# Designing a nanobody against a Flavobacterium urumqiense hexapeptide transferase

The target is the hexapeptide repeat transferase of Flavobacterium urumqiense, possibly one domain of it: MVLDRLLFIIYGVELMSFSVNVKHLSMTHPGGVLLGGNGIYSEGRVVIMSGVKFGGKSPSDPLYKEKHQIQRVFELGDNVVIGTSSVVLGPITICDNVTIAAMSLVNKSITEPGIYAGIPAKKLSDKITYEWL

The starting nanobody, numbered sequentially like the target: QVQLVESGGGLVQAGGSLRLSCAASGLTFGISTMGWFRQAPGKEREFVAAIVDDDTTAYADSVKGRFTISRDNSKNTQYLQMNSLKPEDTAVYYCAAGRGYGVRRASRYDYWGQGTQVTVSS

Folding the sequences together gives this model.
């Protein structure tokens, strides 16, 4: 709790550290990041760019309540990159090898590798990139 | 204990259809992704299809357009409808359950059924 408040004061990053369980998390430019909802889980490599917001779609949704209870609202694969100022609304699953371009809205699970962009995010290509790791 | 039991396999002619079922019991919270994998003799187990917690689906390229995964949460059962079957679809089909991330990777699934044989004759 105290350390989470210091991160907010110093870097402008809002998170509940007990609910962030990512094996390899990279936030090169963490300003404006909100790791909301209850539970971001990954056993892989995740890159979260500046201004990215994680949140819930609806607090009354039974699926959200279920996932919230076990701290698994966001389930992320390996090599998941979330571009600057994108919004991710859970509960959601993102498979391995997904890149979300800047300023995108991810409000539905992503089950095919590739590059996604837009509001709402849609697949732009099948390309798999490792450039941000 | 979590148990997954496949049924619906068998012998079918090319161009035919089969529907596989996977009945689940004992699933714990957080086990919300259901998947199908298959293994032909002498080959590695390969991804076929999955359905994740918000009912978004995934398919291997080789089955896309021919196979449909679905589930009935009231019965804790998932289904794989296999249409336009080809001899190369011949394999043992395994039902799997897991937590969702890494959807297409077998190593990310915690629980597995015993398998059901599908044989497609030419």
């Amino acid at each position: 709790m105290v350390l989470d408040r210091l991160l907010f004061i110093i870097y402008g990053v809002e998170l509940m550290s007990f609910s962030v369980n990512v094996k390899h998390l990279s936030m090169t430019h963490p300003g404006g990041v909100l790791l909301g909802g209850n539970g971001i889980y990954s056993e892989g490599r995740v890159v979260i760019m500046s201004g990215v917001k994680f949140g819930g779609k609806s607090p009354s949704d039974p699926l959200y309540k279920e996932k919230h209870q076990i701290q698994r609202v966001f389930e992320l694969g390996d090599n998941v990159v979330i571009g600057t100022s994108s919004v991710v609304l859970g509960p959601i699953t993102i498979c391995d090898n997904v890149t979300i371009a800047a300023m995108s809205l991810v409000n539905k699970s992503i089950t095919e590798p590739g590059i996604y962009a837009g509001i709402p995010a849609k697949k732009l290509s099948d390309k798999i990139t490792y450039e941000w790791l | 204990q979590v148990q997954l039991v496949e049924s619906g396999g068998g012998l079918v002619q090319a161009g035919g259809s089969l529907r596989l079922s996977c009945a689940a019991s004992g699933l714990t919270f957080g086990i919300s992704t259901m998947g199908w994998f298959r293994q032909a003799p002498g080959k590695e187990r390969e991804f076929v299809a999955a359905i994740v917690d918000d009912d978004t689906t995934a398919y291997a390229d080789s089955v896309k357009g021919r196979f449909t995964i679905s589930r009935d949460n009231s019965k804790n059962t998932q289904y794989l409808q296999m249409n336009s079957l080809k001899p190369e679809d011949t394999a043992v089909y395994y039902c799997a359950a897991g937590r969702g991330y890494g959807v297409r990777r077998a190593s990310r699934y915690d629980y597995w059924g015993q398998g059901t044989q599908v044989t497609v004759s030419s």

Every structure and binding change here comes from computer prediction, and none from laboratory measurement.

## Polar contacts in CDR2 and CDR3

What happens when the binder takes D to T at position 54, R to K at 105 and R to V at 108? D54 hydrogen-bonds to target S109, while R105 and R108 form salt bridges with target D96 and E43. This design ranks far worse than the starting one, which stays the parent for further substitutions. No reliable pose emerges, so the loss cannot be traced to any one change.

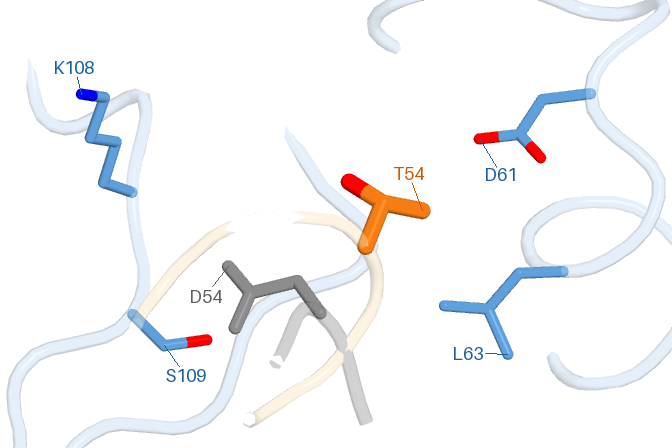
D to T at position 54 near target K108 and S109, with the old side chain gray, the new one orange and target residues blue. These views use one predicted model apiece and draw its polar contacts as dashes; the text counts only contacts that most of the models share.

What about R to F at position 104 with R to G at 108? R104 hydrogen-bonds to the backbone of target T111, and R108 pairs with target E43. The combination is predicted to be advantageous and becomes the parent. F104 rests against target C95 and P113, while G108 makes no lasting contact. Nonpolar packing may compensate for the lost polar bonds, and the E43 salt bridge appears dispensable here.

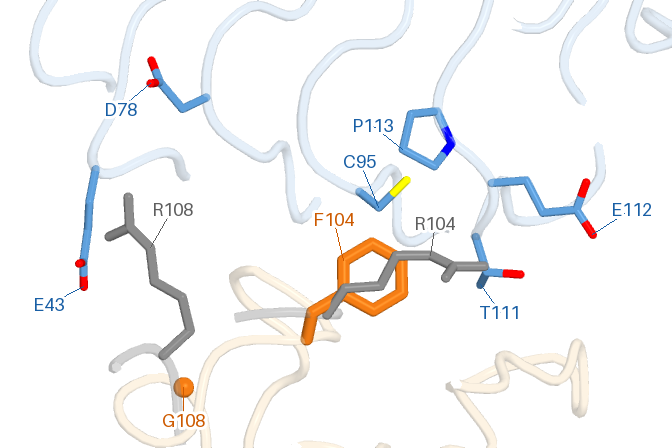
R to F at position 104 and R to G at 108, with target E43, C95 and P113.

How does the binder respond to F to H at position 29, R to K at 99 and F back to R at 104? F29 lies against target E66 and Q69, R99 against the like-charged target R72, and F104 against target C95 and P113. The design ranks better and takes over as parent. H29 meets target I70, the backbone of K99 bonds to target K67, and R104 regains the T111 backbone bond while touching C95. These hydrogen bonds may explain the gain, although K99 still sits beside R72.

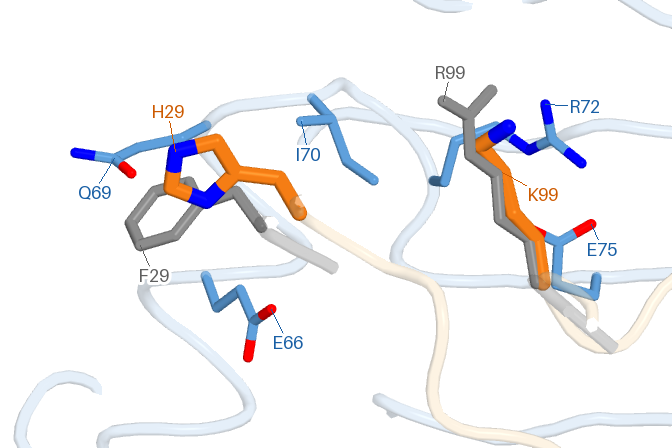
R to K at position 99 and F to H at 29, with target E66, I70 and R72.

What follows from D to T at position 54, T to N at 57, A to T at 58 and K to I at 99? D54 bonds to target S109, T57 and A58 contact target T111, and K99 reaches target K67 and R72. Together they are predicted to be severely damaging. T58 adds hydrogen bonds to T111 and I99 lies against target R72 and E75, but T54 and N57 lose steady contact. Loosening CDR2 from S109 and T111 probably outweighs the additions.

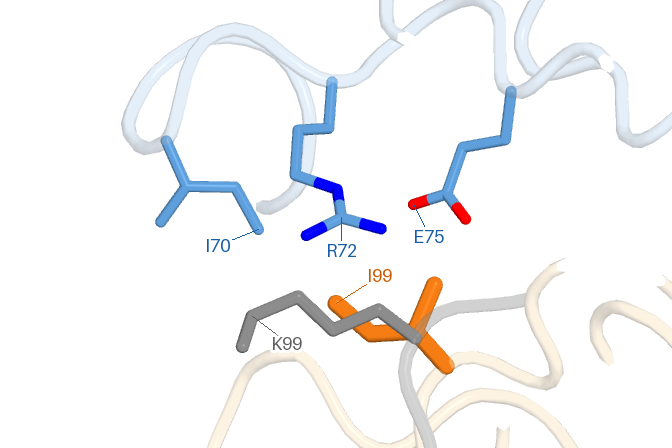
K to I at position 99, with target I70, R72 and E75.

What if CDR3 takes Y to E at position 101, V to F at 103, R to K at 105 and G back to R at 108? Y101 spreads over target Y41 to G44, L76 and G77, V103 touches target T93, and R105 pairs with target D96. G108 has no regular partner. This set is predicted to boost binding and is carried forward as the parent.

F103 covers target T93, C95 and T111, K105 keeps the salt bridge, and R108 leans on target E43. E101 bonds to the backbone of E43, despite their like charges, and through its own backbone to target E75. Binder D53 trades its salt bridge with target K67 for hydrogen bonds to T93. Broader packing and new hydrogen bonds plausibly help, but no substitution can be credited alone.

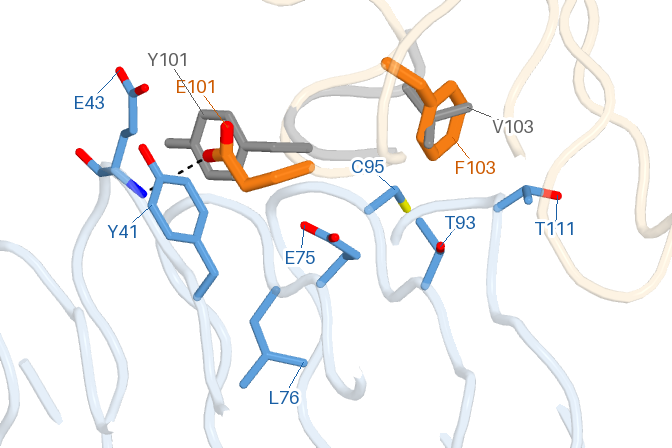
Y to E at position 101 and V to F at 103, with target Y41, E43, E75, T93, C95 and T111.

## CDR1 and the target helix

What comes of H to M at position 29, G to I at 30, D to I at 53 and F to Q at 103? H29 touches target E66, and the G30 backbone bonds to target E66 and K67. D53 bonds to target T93 and S109, and F103 covers target T93, C95 and T111. The design ranks far below the parent. M29 and I30 make little contact, and Q103 keeps only C95. I53 nestles against target L63 and P91 to T93, but its side chain cannot hydrogen-bond, and the packing seems a poor exchange.

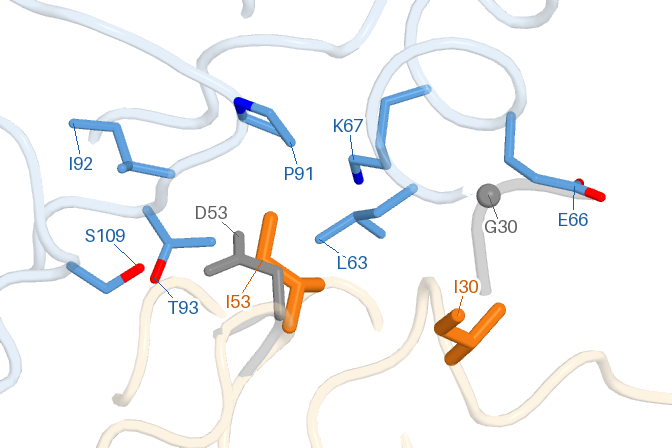
D to I at position 53 and G to I at 30, with target L63, E66, K67 and T93.

How does G to I at position 30 fare alongside T to S at 56, A to L at 58 and K to G at 99? G30 bonds to the target helix at E66 and K67, and T56 contacts target K108, S109 and T111. A58 touches T111, and K99 meets target K67, I70 and R72. Predicted binding diminishes sharply. L58 retains T111, but S56 only grazes its partners and G99 loses steady contact. I30 lies against target P62 and L63, suggesting that a branched side chain cannot approach the helix as glycine does.

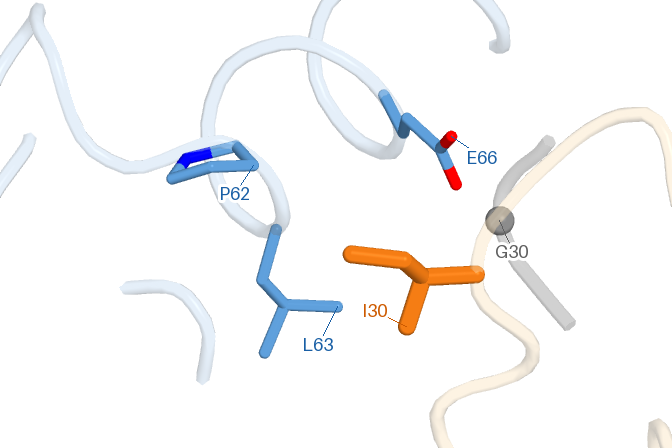
G to I at position 30 near target P62, L63 and E66, with the old binder laid onto the new pose.

## Packing around target T93 and T111

What is the effect of T to V at position 56, T to F at 57, G to R at 100 and K to Y at 105? T56 and T57 bond to target K108 and T111 respectively, G100 brushes target E75 and T93, and K105 pairs with target D96. The changes are predicted to be highly damaging, and the binder has no dependable placement. Losing a hydroxyl at 56 and a charge at 105 could contribute, as could crowding at 100.

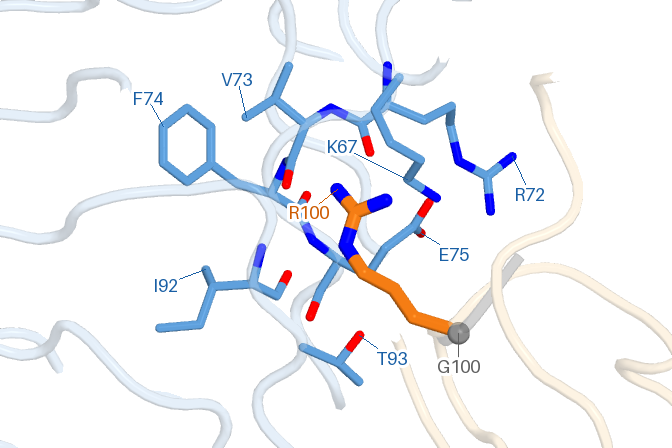
G to R at position 100 near target R72, E75 and T93, with the variant laid onto the parent's pose.

What do A to S at position 58 and F to N at 103 do? Both original residues rest on target T111, and F103 also spans target T93 and C95. The design ranks much worse. The pose shifts, and although S58 bonds to the T111 backbone, N103 only skims C95 and T111. A small polar amide probably cannot replace the ring's broad surface.

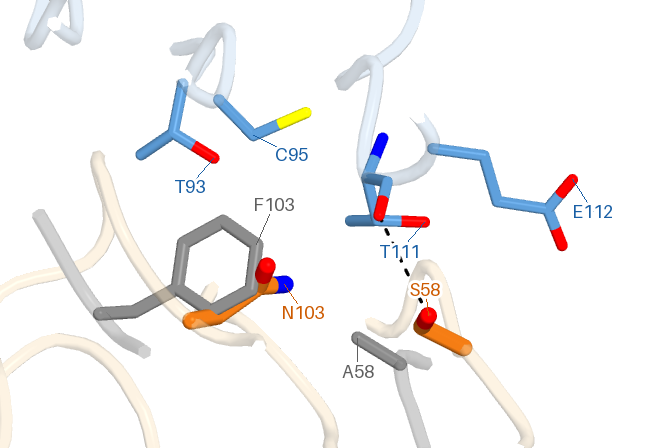
F to N at position 103 and A to S at 58, with target T93, C95 and T111.

What results from G to D at position 30, S to T at 32, D to W at 53 and R to K at 104? G30 bonds to target E66 and K67, and S32 grazes target L63 and K67. D53 bonds to target T93 and S109, and R104 to the target T111 backbone. Binding is predicted to diminish greatly, with no trustworthy pose. Tryptophan may be too bulky for the polar site at 53, and D30 could repel E66, but both ideas are conjecture.

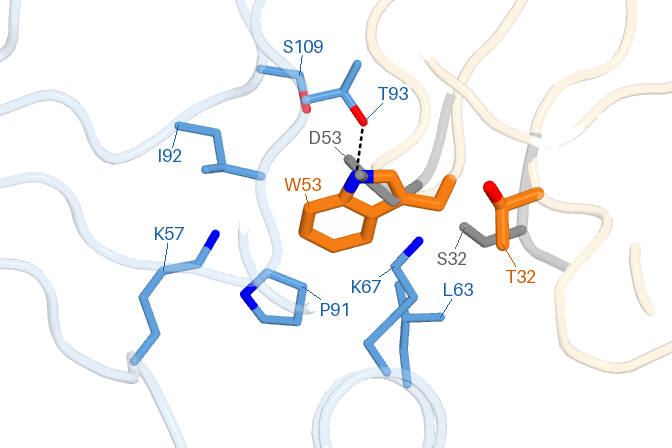
D to W at position 53 and S to T at 32, with target L63, K67, T93 and S109.

## Between the target's helix and strands

How do G to V at position 30 and K to R at 99 compare with the parent? G30 bonds to target E66 and K67, while K99 bonds to K67 and lies along target I70 and R72. This design ranks worse, though the drop is not drastic. R99 keeps K67 and R72, but V30 loses the backbone bonds and just brushes I70. As with isoleucine, a side chain at 30 seems to disturb the fit against the helix.

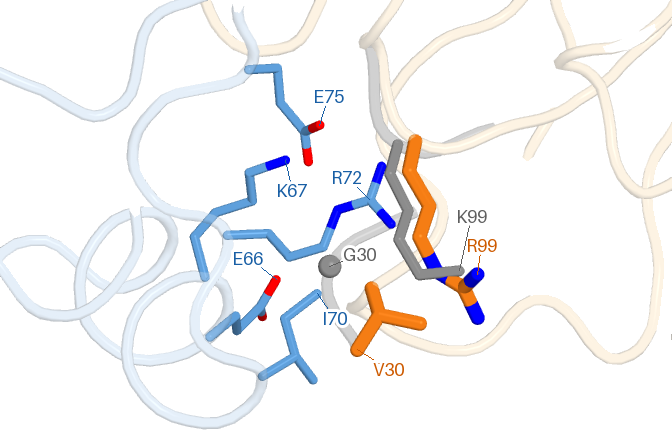
K to R at position 99 and G to V at 30, with target E66, K67, I70 and R72.

What happens with D to I at position 54 and F to T at 103? D54 bonds to both backbone and side chain of target S109, and F103 covers target T93, C95 and T111. The pair is predicted to be very damaging. I54 meets target L63 instead, and T103 scarcely reaches T93. Losing a polar anchor and a broad packing surface together is the likely cost.

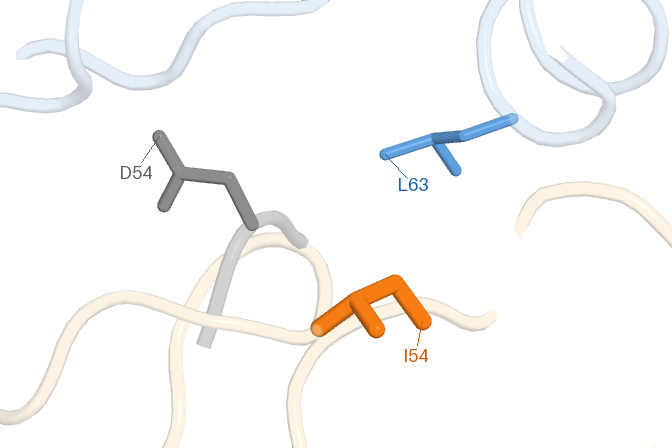
D to I at position 54 near target L63, with the old binder laid onto the new pose.

Where do D to Y at position 54, K to E at 99 and R to H at 108 lead? D54 holds target S109, K99 lies beside target R72, and R108 touches target E43. The design ranks far worse and yields no credible pose. Glutamate might be expected to complement R72, but any benefit is hidden in this combination. Every replacement of D54 so far accompanies a large loss, hinting that its carboxylate matters.

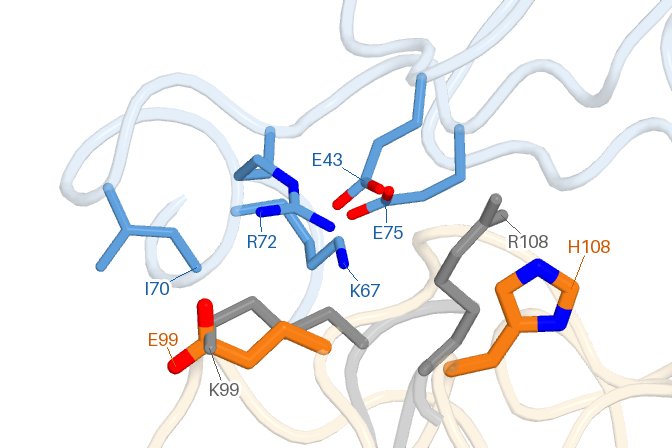
K to E at position 99 and R to H at 108 near target E43 and R72, with the variant laid onto the parent's pose.

What about H to F at position 29, K to R at 99, G to S at 100 and E to F at 101? H29 and K99 contact the target helix, G100 skims target E75 and T93, and E101 bonds to target E43 and E75. Predicted binding diminishes steeply. Both phenylalanines pack broadly, and S100 bonds to T93. However, R99 is left with glancing contacts, F101 lacks the E43 bond, and binder G30 and D53 lose their bonds to target K67 and the T93 backbone. The added packing may come at the expense of neighboring loops.

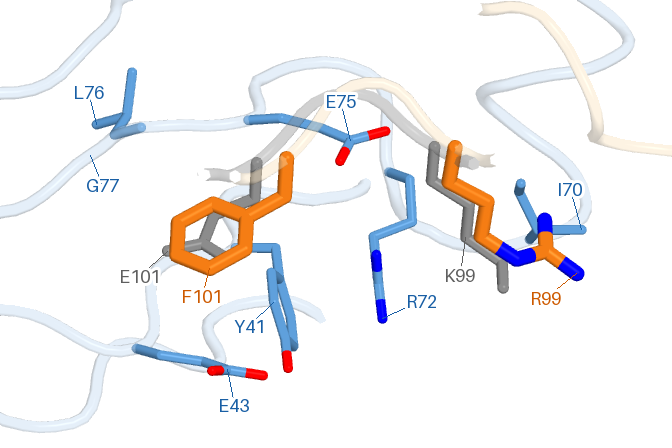
E to F at position 101 and K to R at 99, with target Y41, E43, R72 and E75.

## Where CDR2 meets CDR3

How does the binder take V to Q at position 52 with F to L at 103? V52 and F103 both press on target T93 and T111, and F103 also reaches target C95. The design ranks far beneath the parent, and its pose is uncertain. A longer polar side chain at 52 may disrupt this shared patch, so leucine cannot be judged separately.

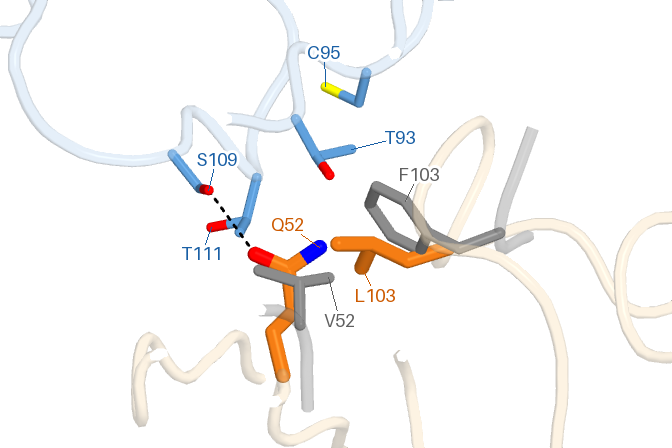
V to Q at position 52 and F to L at 103, with target T93, C95 and T111.

What follows from S to D at position 32, G to R at 100 and E to T at 101? S32 lightly touches target L63 and K67, G100 brushes target E75 and T93, and E101 bonds to target E43 and E75. The set is predicted to be strongly damaging. D32 and R100 form salt bridges with K67 and E43, and T101 bonds to the target L76 backbone. Yet D32 also approaches the like-charged E75, and the G30 bond to K67 and the D53 bond to the T93 backbone disappear. The new charge pairs apparently do not make up for this.

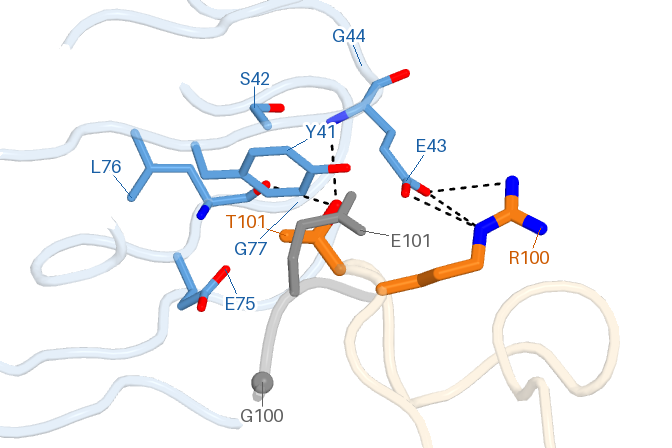
E to T at position 101 and G to R at 100, with target Y41, E43, E75 and L76.

What is the effect of H to Y at position 29, V to D at 52 and K to H at 105? H29 touches target E66, V52 rests on target T93 and T111, and K105 pairs with target D96. Binding is predicted to diminish severely, and no convincing pose is found. Burying a charge at 52 could be costly, and a mostly neutral histidine would pair poorly with D96.

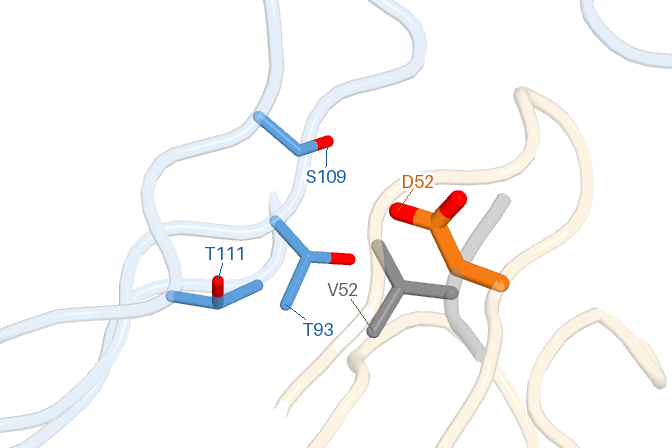
V to D at position 52 near target T93, S109 and T111, with the variant laid onto the parent's pose.

What comes of K to T at position 99 with G to R at 100? K99 reaches target K67, I70 and R72, while G100 sits lightly by target E75 and T93. This design ranks much worse. T99 bonds to R72 through its backbone but loses the helix, and R100 makes only glancing contacts. Binder G30 again loses K67, and D53 the T93 backbone. As with serine, a side chain at 100 may unsettle the surrounding loops.

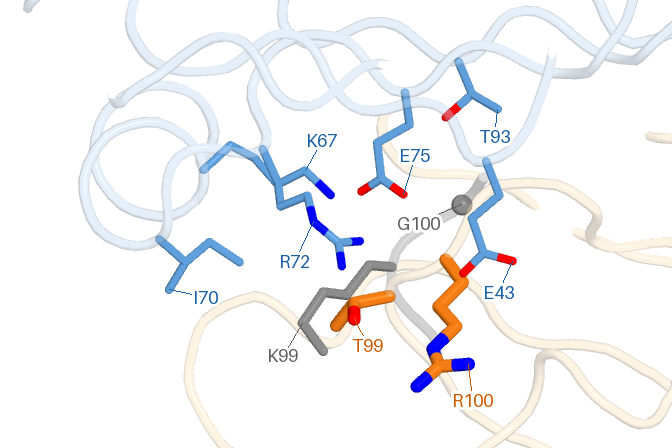
K to T at position 99 and G to R at 100, with target E43, K67, R72 and T93.

## What the target wants from a binder

The best design overall is the parent that introduces E101 and F103. It ranks far better than the start and has a confidently predicted interface. Its net substitutions are F to H at position 29, R to K at 99, Y to E at 101, V to F at 103 and R to K at 105.

Its sequence is: QVQLVESGGGLVQAGGSLRLSCAASGLTHGISTMGWFRQAPGKEREFVAAIVDDDTTAYADSVKGRFTISRDNSKNTQYLQMNSLKPEDTAVYYCAAGKGEGFRKASRYDYWGQGTQVTVSS

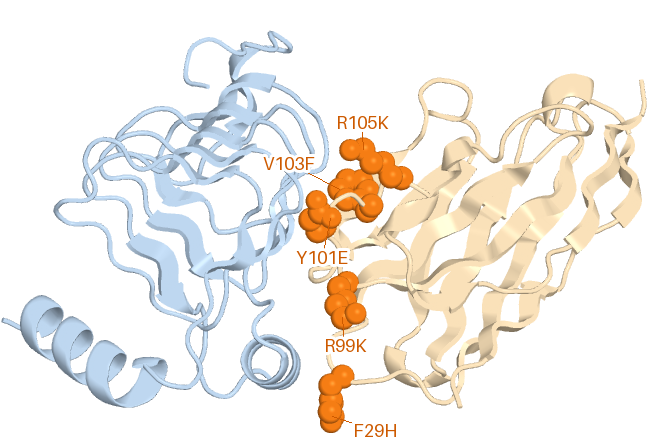
The final complex, with the target pale blue, the binder pale orange and side chains that differ from the start as orange spheres.

The predictions favor a CDR2 that holds target T93 and K108 to T111 through short polar side chains: D53, D54, T56 and T57. Beside them, nonpolar V52, A58 and aromatic F103 cover the patch formed by target T93, C95 and T111. At the target helix, they favor H29, a glycine at 30 whose backbone can reach E66 and K67, and the long side chain of K99. Elsewhere in CDR3, they favor glycine at 100, E101 bonding to the target E43 backbone, and a positive charge at 105 facing target D96. Positions 104 and 108 seem more flexible.

The predictions argue against side chains at 30 or 100, replacing either CDR2 aspartate, polar residues at 52 or 103, and new contacts that displace existing backbone hydrogen bonds. Because every design combines substitutions, each of these preferences remains an inference.